# Mutating a nanobody against the UPF0250 protein PputGB1_4855

The target is PputGB1_4855, a UPF0250 family protein from Pseudomonas putida. Its binding site combines strands, the side of a helix and residues near both ends of the chain.

Target sequence: MSEPDVKSHKIEFPCDDYPIKVIGDTVVGFKDTVIEILSKHAKVDLSTLAERQSKEGKYTTVQLHIVAESENQLHDINSALRATGIVKMVL

Starting nanobody (VHH): QVQLQESGGGLVQPGGSLRLSCAASGGTDESLLSSWVRQAPGEGREWVSSIELIDDDEFYADSVKGRFTIARDNVKNTLYLLMDSLKSDDTAVYYCAKGTGIYGGDRFDHWGQGTQVTVSS

Predicted starting complex, target first:
Amino acid sequence: MSEPDVKSHKIEFPCDDYPIKVIGDTVVGFKDTVIEILSKHAKVDLSTLAERQSKEGKYTTVQLHIVAESENQLHDINSALRATGIVKMVL
Amino acid sequence: QVQLQESGGGLVQPGGSLRLSCAASGGTDESLLSSWVRQAPGEGREWVSSIELIDDDEFYADSVKGRFTIARDNVKNTLYLLMDSLKSDDTAVYYCAKGTGIYGGDRFDHWGQGTQVTVSS
């Protein structure tokens, strides 16, 4: 059992104001990279953009609302963000 | 490296309460998400609740919202699940797990051995 199959929680789709939260290493261009990837997969609401750093600045959190249309879309977003190598968590 | 040990499970009547604990030991804890996952007999594993360690945001499966509370104690390096208003459907082995996400493609890198919760009607 190398990778457990865990059921994800249920979301009613479409969700017009889905708050996606992305946490990763504090590096130059983190925010821009996250926004670029999200915009390729979903309609984003940039007016909801928030960015903060953790204590001592090790991590950066980017949060914004998107229109989430399906669970497959959220899976694709998660995969694309994690493929960057700088994203640690997508919530 | 990190080792997780659950405790606090048992037999309880419907409407009862339990508090589960998960002690973490060994190594540097690099995980940013701590979670409870459960597995009922003959079923797959079901995500229950998570807490992320940067902003302390808490997340709950719809089936447990309002009844379960996740909490952590960084000094004791312990994760808790406070379970109230228990139902027979909550009967399962409960695992604590550490990983990096709760949506599609969730990866849990460390798992405990589990603690049995039985709600007897």

All structures and binding effects described here are computed predictions, not measurements. Residues are numbered sequentially along each chain, without an antibody numbering scheme.

Initially, acidic residues in the binder's CDR2 pair with target Lys21 and Arg52, hydrophobic CDR residues cover target Met89 and Leu91, and the framework meets target Pro4, Val6 and His9. Each variant is built on the running best, which at first is the starting design.

## S34A/E52D/Y103F/F108Y

After S34A/E52D/Y103F/F108Y, the binder is predicted to hold the target about as tightly as the running best does. Binder Phe103 gives up hydrogen bonds to target His9 and Tyr18 but reaches Ile20, Leu74, Asn78 and Val90. Binder Asp52 preserves the salt bridge to target Lys21, Tyr108 exchanges packing against target Val6 for a backbone hydrogen bond to Glu3, and binder position 34 still makes no steady contact. Gains and losses may cancel, and the mutations are not retained.

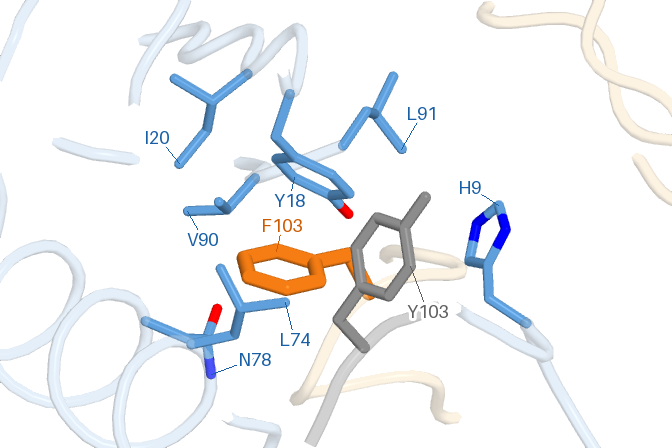
Y103F, with the old side chain in gray, the new one in orange and target residues, including His9, Tyr18 and Leu74, in blue. These views use one predicted model apiece and draw its polar contacts as dashes; only those that persist from model to model count as bonds in the text.

## F108D

Relative to the running best, F108D is predicted to bind worse. Binder Phe108 rests against target Val6, whereas the aspartate variant cannot be placed reliably on the target. A small charged group plausibly substitutes poorly for an aromatic ring here, although no new contacts are available to confirm this.

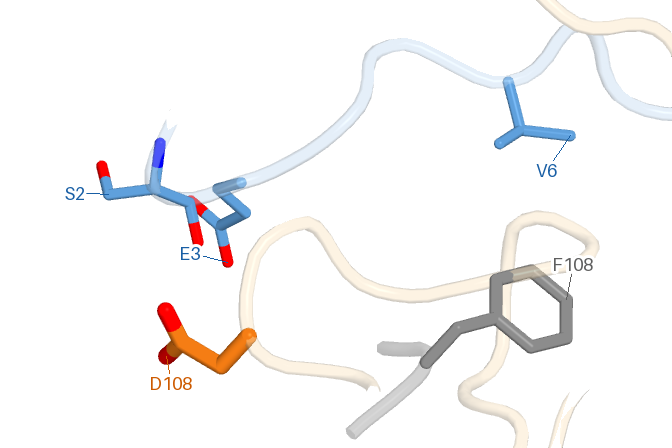
F108D near target Ser2, Glu3 and Val6, with the variant laid onto the earlier design's pose.

## I102F

I102F leaves the binder's predicted hold on the target far tighter. Like the isoleucine, binder Phe102 contacts target Leu91, but it adds a backbone hydrogen bond with Val90. Binder Asp106 also gains a salt bridge to target Arg82, and binder Arg107 a hydrogen bond to target Ser8, suggesting that the ring seats the whole CDR3 loop better. This variant becomes the running best.

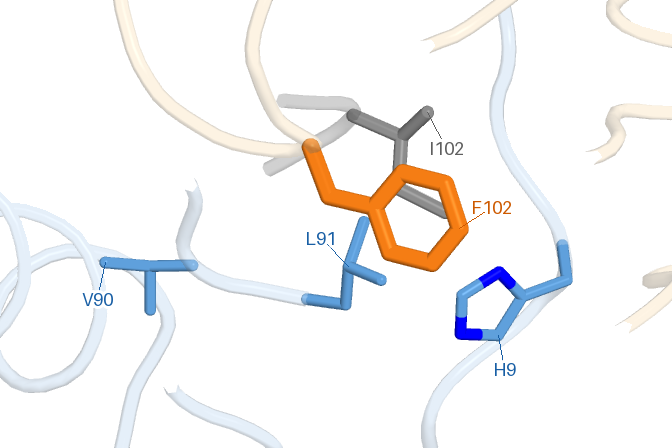
I102F beside target His9, Val90 and Leu91.

## Y103L/G105L/D106Y/R107Y

Against the target, Y103L/G105L/D106Y/R107Y makes for a far better predicted binder, in a shifted pose. Binder Leu103 loses the tyrosine's hydrogen bond but settles among target Tyr18, Ile20, Leu74, Asn78 and Val90, pairing with the last through its backbone. Binder Leu105 reaches target Pro4 and Lys7, where glycine had no lasting contact.

Binder Tyr106 trades the salt bridge for backbone pairing with target Asp5 and Val6, while binder Tyr107 bridges the target's N-terminus and Arg82. This strand-like pairing and added burial may explain the gain, though no single mutation can be credited. All four are carried forward.

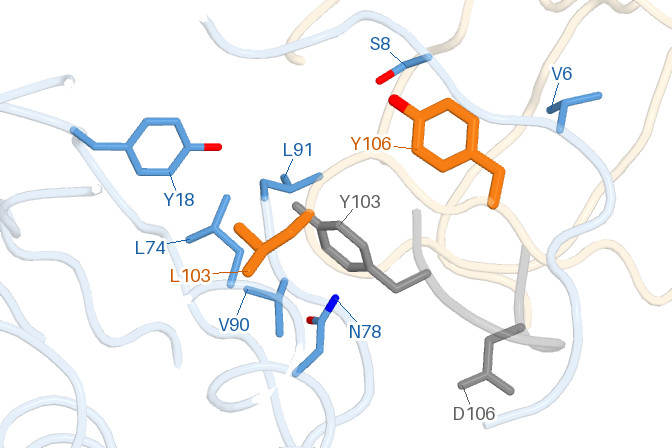
Y103L and D106Y near target Val6, Ser8, Tyr18 and Val90, with the old binder laid onto the new pose.

## E30D/E52N/T100V/L105N

After E30D/E52N/T100V/L105N, the modelled grip is about as tight as that of the running best, which stays in place. Binder positions 30 and 52 lose salt bridges to target Lys58 and Lys21. Binder Val100 replaces a hydrogen bond to the target's Lys88 backbone with packing against Met89, and binder Asn105 keeps target Pro4 but releases Lys7. Those two salt bridges appear dispensable, at least in this combination.

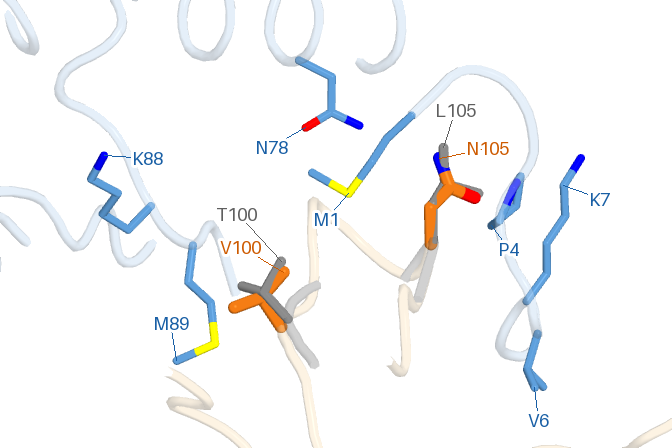
L105N and T100V with target residues including Pro4, Lys7, Lys88 and Met89.

## E52V/G101A/F102W

Compared with the running best, E52V/G101A/F102W is expected to bind better. Binder Trp102 retains contact with target Arg82, Lys88 and Val90, and its larger ring also lies against Met1, Asn78, Leu81 and Val87. Binder Ala101 adds a methyl group against target Met89, which binder Val52 also touches, although the salt bridge to target Lys21 is gone. The indole's reach is a plausible contributor, but its effect is not isolated. All three mutations enter the running best.

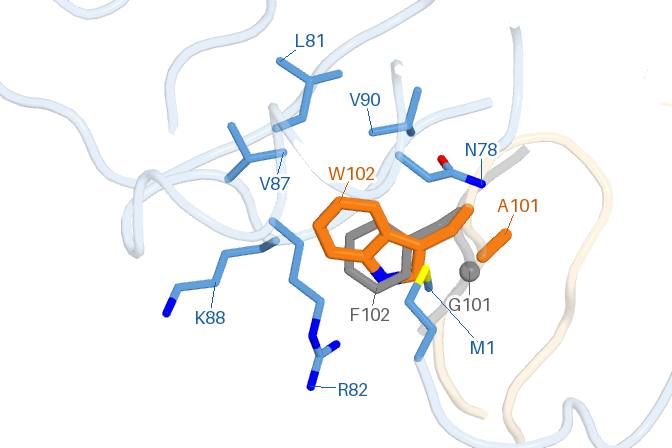
F102W and G101A with target residues including Asn78, Leu81, Arg82 and Val87.

## L32F/D57L/T100A/Y106H

L32F/D57L/T100A/Y106H leaves the computed hold looser than that of the running best. Binder Leu57 only grazes target Lys21, where aspartate formed a salt bridge, and binder Ala100 lacks the hydroxyl that bonded to the target's Lys88 backbone. New contacts from binder Phe32 to target Lys88, and from binder His106 to target Lys7 and Ser8, apparently do not compensate. Since valine was tolerated at position 100, the lost charge pair is a likelier cause than the lost hydroxyl.

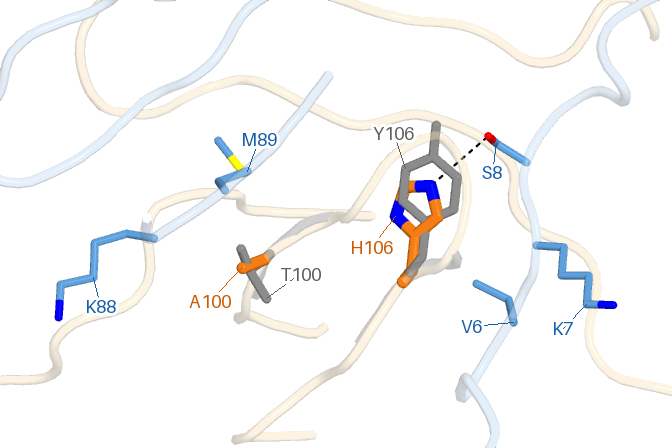
Y106H and T100A beside target Val6, Lys7, Ser8, Lys88 and Met89.

## A101L

A101L makes for a worse binder in the prediction. Binder Leu101 keeps the alanine's contacts with target Met89 and Val90 and adds Leu91, but neighbouring binder Trp102 loses its backbone bond to target Val90. The bulkier side chain may crowd the loop, though the contacts alone do not settle the cause.

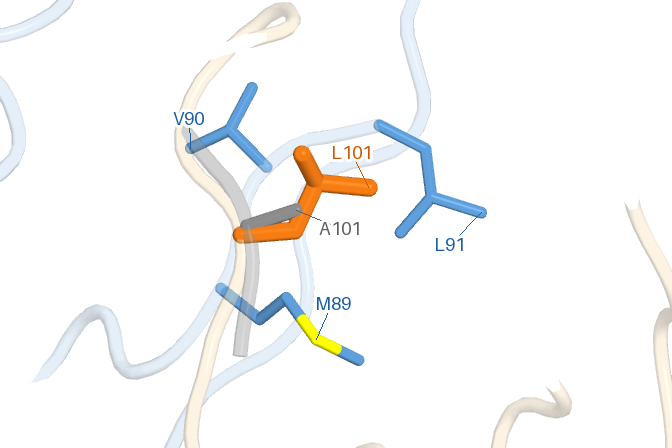
A101L against target Met89, Val90 and Leu91.

## W102S/G104M/Y106D

After W102S/G104M/Y106D, the binder is predicted to hold on far more loosely than the running best does. Binder Ser102 hydrogen-bonds to target Asn78 and Arg82 but supplies none of the tryptophan's broad packing. Binder Asp106 keeps its backbone pairing while losing target Ser8, and binder Met104 gains target Ile11 and Glu71. Removing two aromatic surfaces probably outweighs these additions.

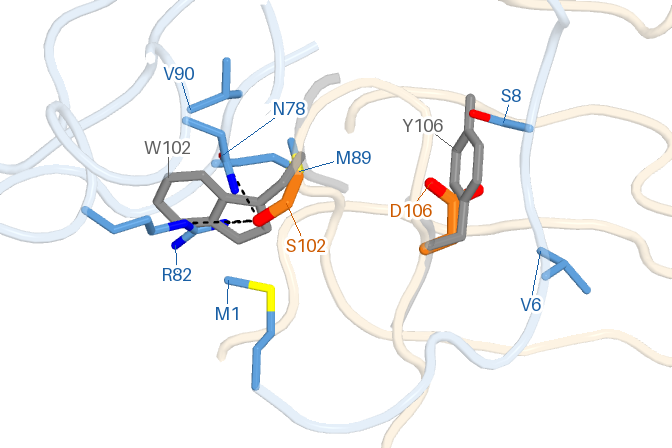
W102S and Y106D with target residues including Val6, Ser8, Asn78 and Arg82.

## F59R

Relative to the running best, F59R is expected to bind about the same, and it is not kept. Binder Arg59 still lies against target Leu91, presumably through its aliphatic stem, while bringing a like charge near target Lys21. Binder Ala101 loses target Met89, and binder Trp102 its backbone bond to target Val90, so losing that bond need not be costly in itself.

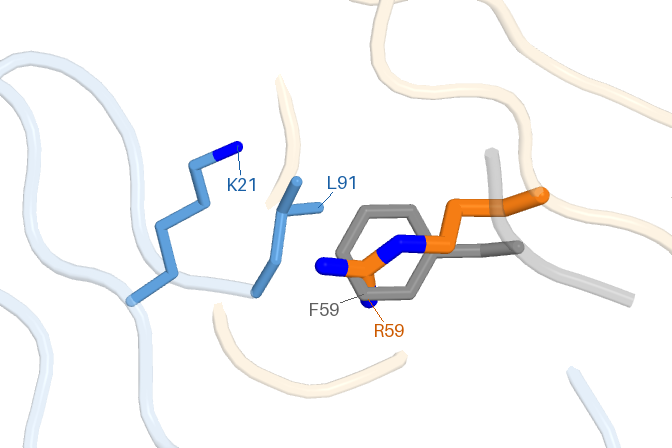
F59R beside target Lys21 and Leu91.

## W102I/L103Y/L105D/Y107S

W102I/L103Y/L105D/Y107S leaves the modelled hold far looser. Of the tryptophan's partners, binder Ile102 retains only target Asn78, and binder Ser107 merely brushes the target's N-terminal segment, which tyrosine covered. Binder Tyr103 stays in the leucine's pocket and Asp105 keeps that position's contacts, but binder Thr100 and Ala101 lose their hydrogen bonds to the target. The smaller side chains at 102 and 107 may leave the loop poorly supported.

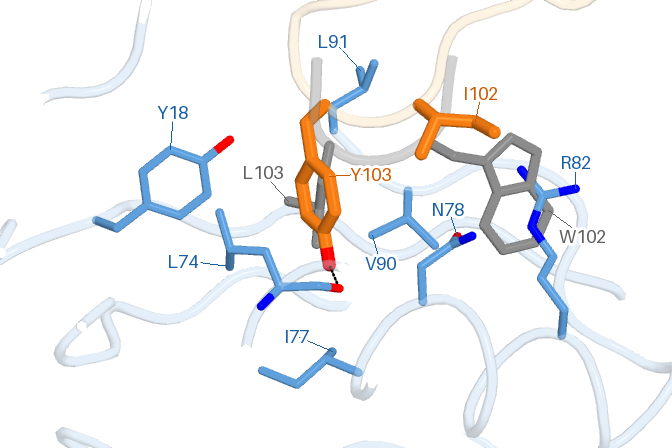
L103Y and W102I with target residues including Tyr18, Leu74, Asn78 and Arg82.

## W102F/L103F/G104N

Against the target, W102F/L103F/G104N yields a worse predicted binder. Binder Phe102 touches target Asn78, Arg82 and Val90 but no longer reaches Met1, Leu81, Val87 or Lys88, and its backbone hydrogen bonds disappear. Binder Phe103 has the same partners as leucine, while binder Asn104 adds target His9 and Ile11. The losses centre on position 102, although a bulkier 103 or the removal of a flexible glycine could also matter.

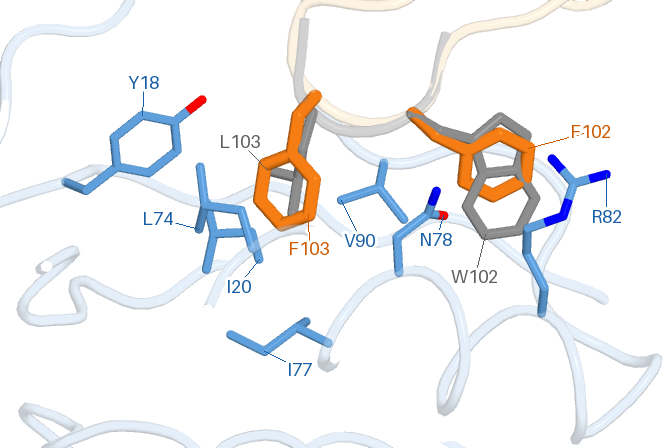
L103F and W102F with target residues including Ile20, Ile77, Asn78 and Val90.

## I54V/W102F/L103F/L105F

After I54V/W102F/L103F/L105F, the binder is expected to hold the target far more loosely than the running best does. Binder Phe102 again covers less than tryptophan, while Phe103 and Phe105 keep the leucines' partners. The shorter binder Val54 loses target Tyr59 and scarcely reaches Ile23 and Ser54, and binder Tyr107 releases target Met1 and Ser2. Weakened packing in both CDR2 and CDR3 may account for the size of the drop.

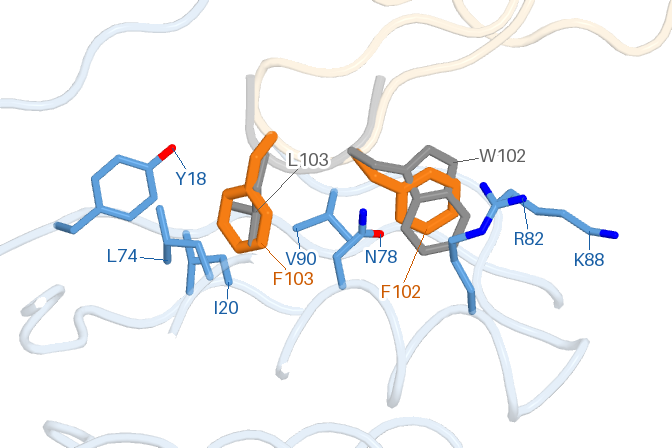
L103F and W102F with target residues including Tyr18, Leu74, Arg82 and Lys88.

## Y107F

Y107F is predicted to bind much as the running best does, and is not adopted. Binder Phe107 loses the hydrogen bond to the target's Ser2 backbone but still covers Met1, Glu3 and Pro4. This single mutation suggests that the hydroxyl contributes little.

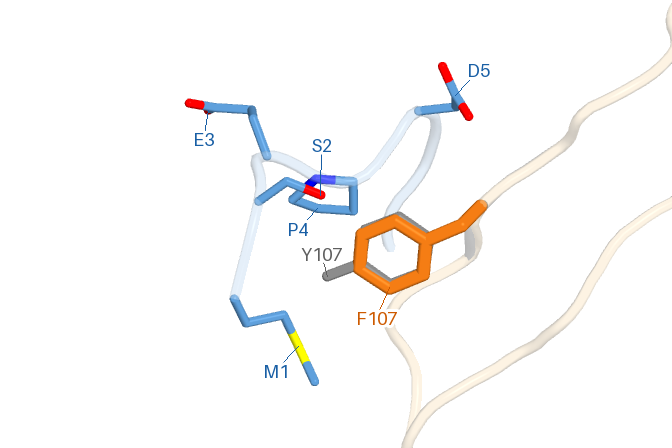
Y107F beside target Met1 through Asp5.

## V52A/F59V/F108N

V52A/F59V/F108N leaves the computed hold far looser than that of the running best. Each side chain shrinks: binder Ala52 hardly reaches target Met89, binder Val59 loses target Leu91, and binder Asn108 keeps its backbone bond to target Asp5 but no longer covers Val6. Lost hydrophobic packing is the likely cause, consistent with F108D, although the three effects cannot be separated.

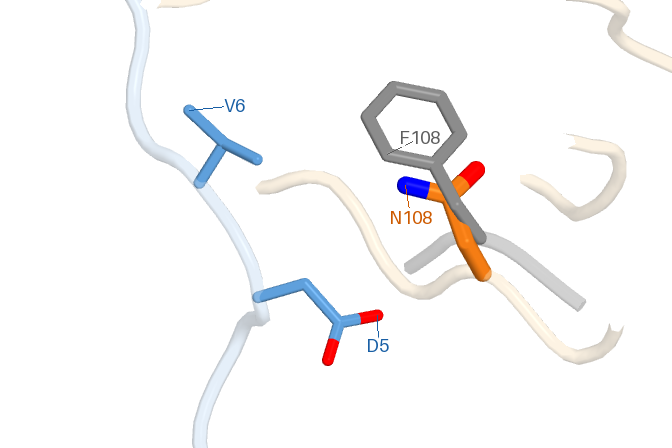
F108N beside target Asp5 and Val6.

## I54H/D57E/W102Y/L105R

I54H/D57E/W102Y/L105R makes for a worse binder in the model. Binder Tyr102 gains a hydrogen bond to the target's Lys88 backbone but misses Met1, Leu81 and Val87, and binder Arg105 places a positive charge near target Lys7. Binder His54 keeps the isoleucine's partners. Binder Glu57 pairs with target Lys21 and Arg52, while binder Asp55 loses its own salt bridge. Reduced burial and charge repulsion are both plausible causes.

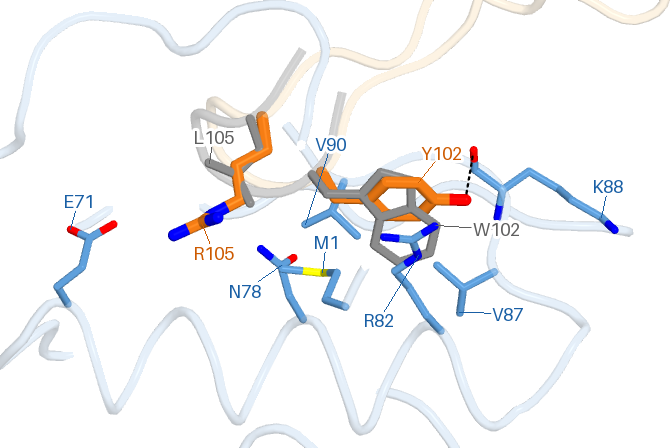
W102Y and L105R with target residues including Met1, Asn78, Arg82 and Lys88.

## What the target asks of a binder

The best design overall is the one reached with E52V/G101A/F102W. It differs from the start by E52V/G101A/I102W/Y103L/G105L/D106Y/R107Y and is predicted to bind far better, with a confidently modelled interface.

Final sequence: QVQLQESGGGLVQPGGSLRLSCAASGGTDESLLSSWVRQAPGEGREWVSSIVLIDDDEFYADSVKGRFTIARDNVKNTLYLLMDSLKSDDTAVYYCAKGTAWLGLYYFDHWGQGTQVTVSS

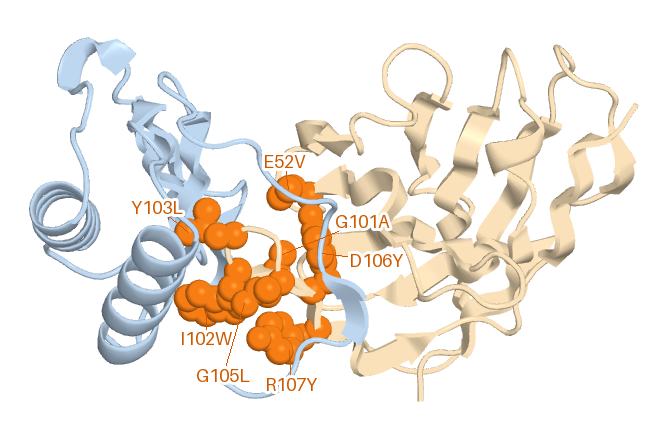
The whole final complex, with the target in pale blue, the binder in pale orange and side chains that differ from the start as orange spheres.

The predictions favor a CDR3 whose backbone pairs with both ends of the target, at Val90 and at Asp5, Val6 and Ser8. Binder position 102 calls for a large aromatic side chain, with tryptophan reaching target Leu81 and Val87. Every variant that replaces it is predicted to fare worse, though always alongside other mutations. Alanine suits binder position 101 better than leucine, while leucine at 103 fits the pocket formed by target Tyr18, Ile20 and Leu74. Aromatic residues at binder positions 106 to 108 cover the target's N-terminal segment, with either tyrosine or phenylalanine serving at 107.

Outside CDR3, the predictions favor hydrophobic cover for target Ile23, Met89 and Leu91 from binder positions 54, 52 and 59, together with acidic residues at 55 and 57 facing target Lys21. They discourage shrinking several packing residues at once, adding bulk at binder position 101, or replacing the rings at 102 and 108 with small polar groups.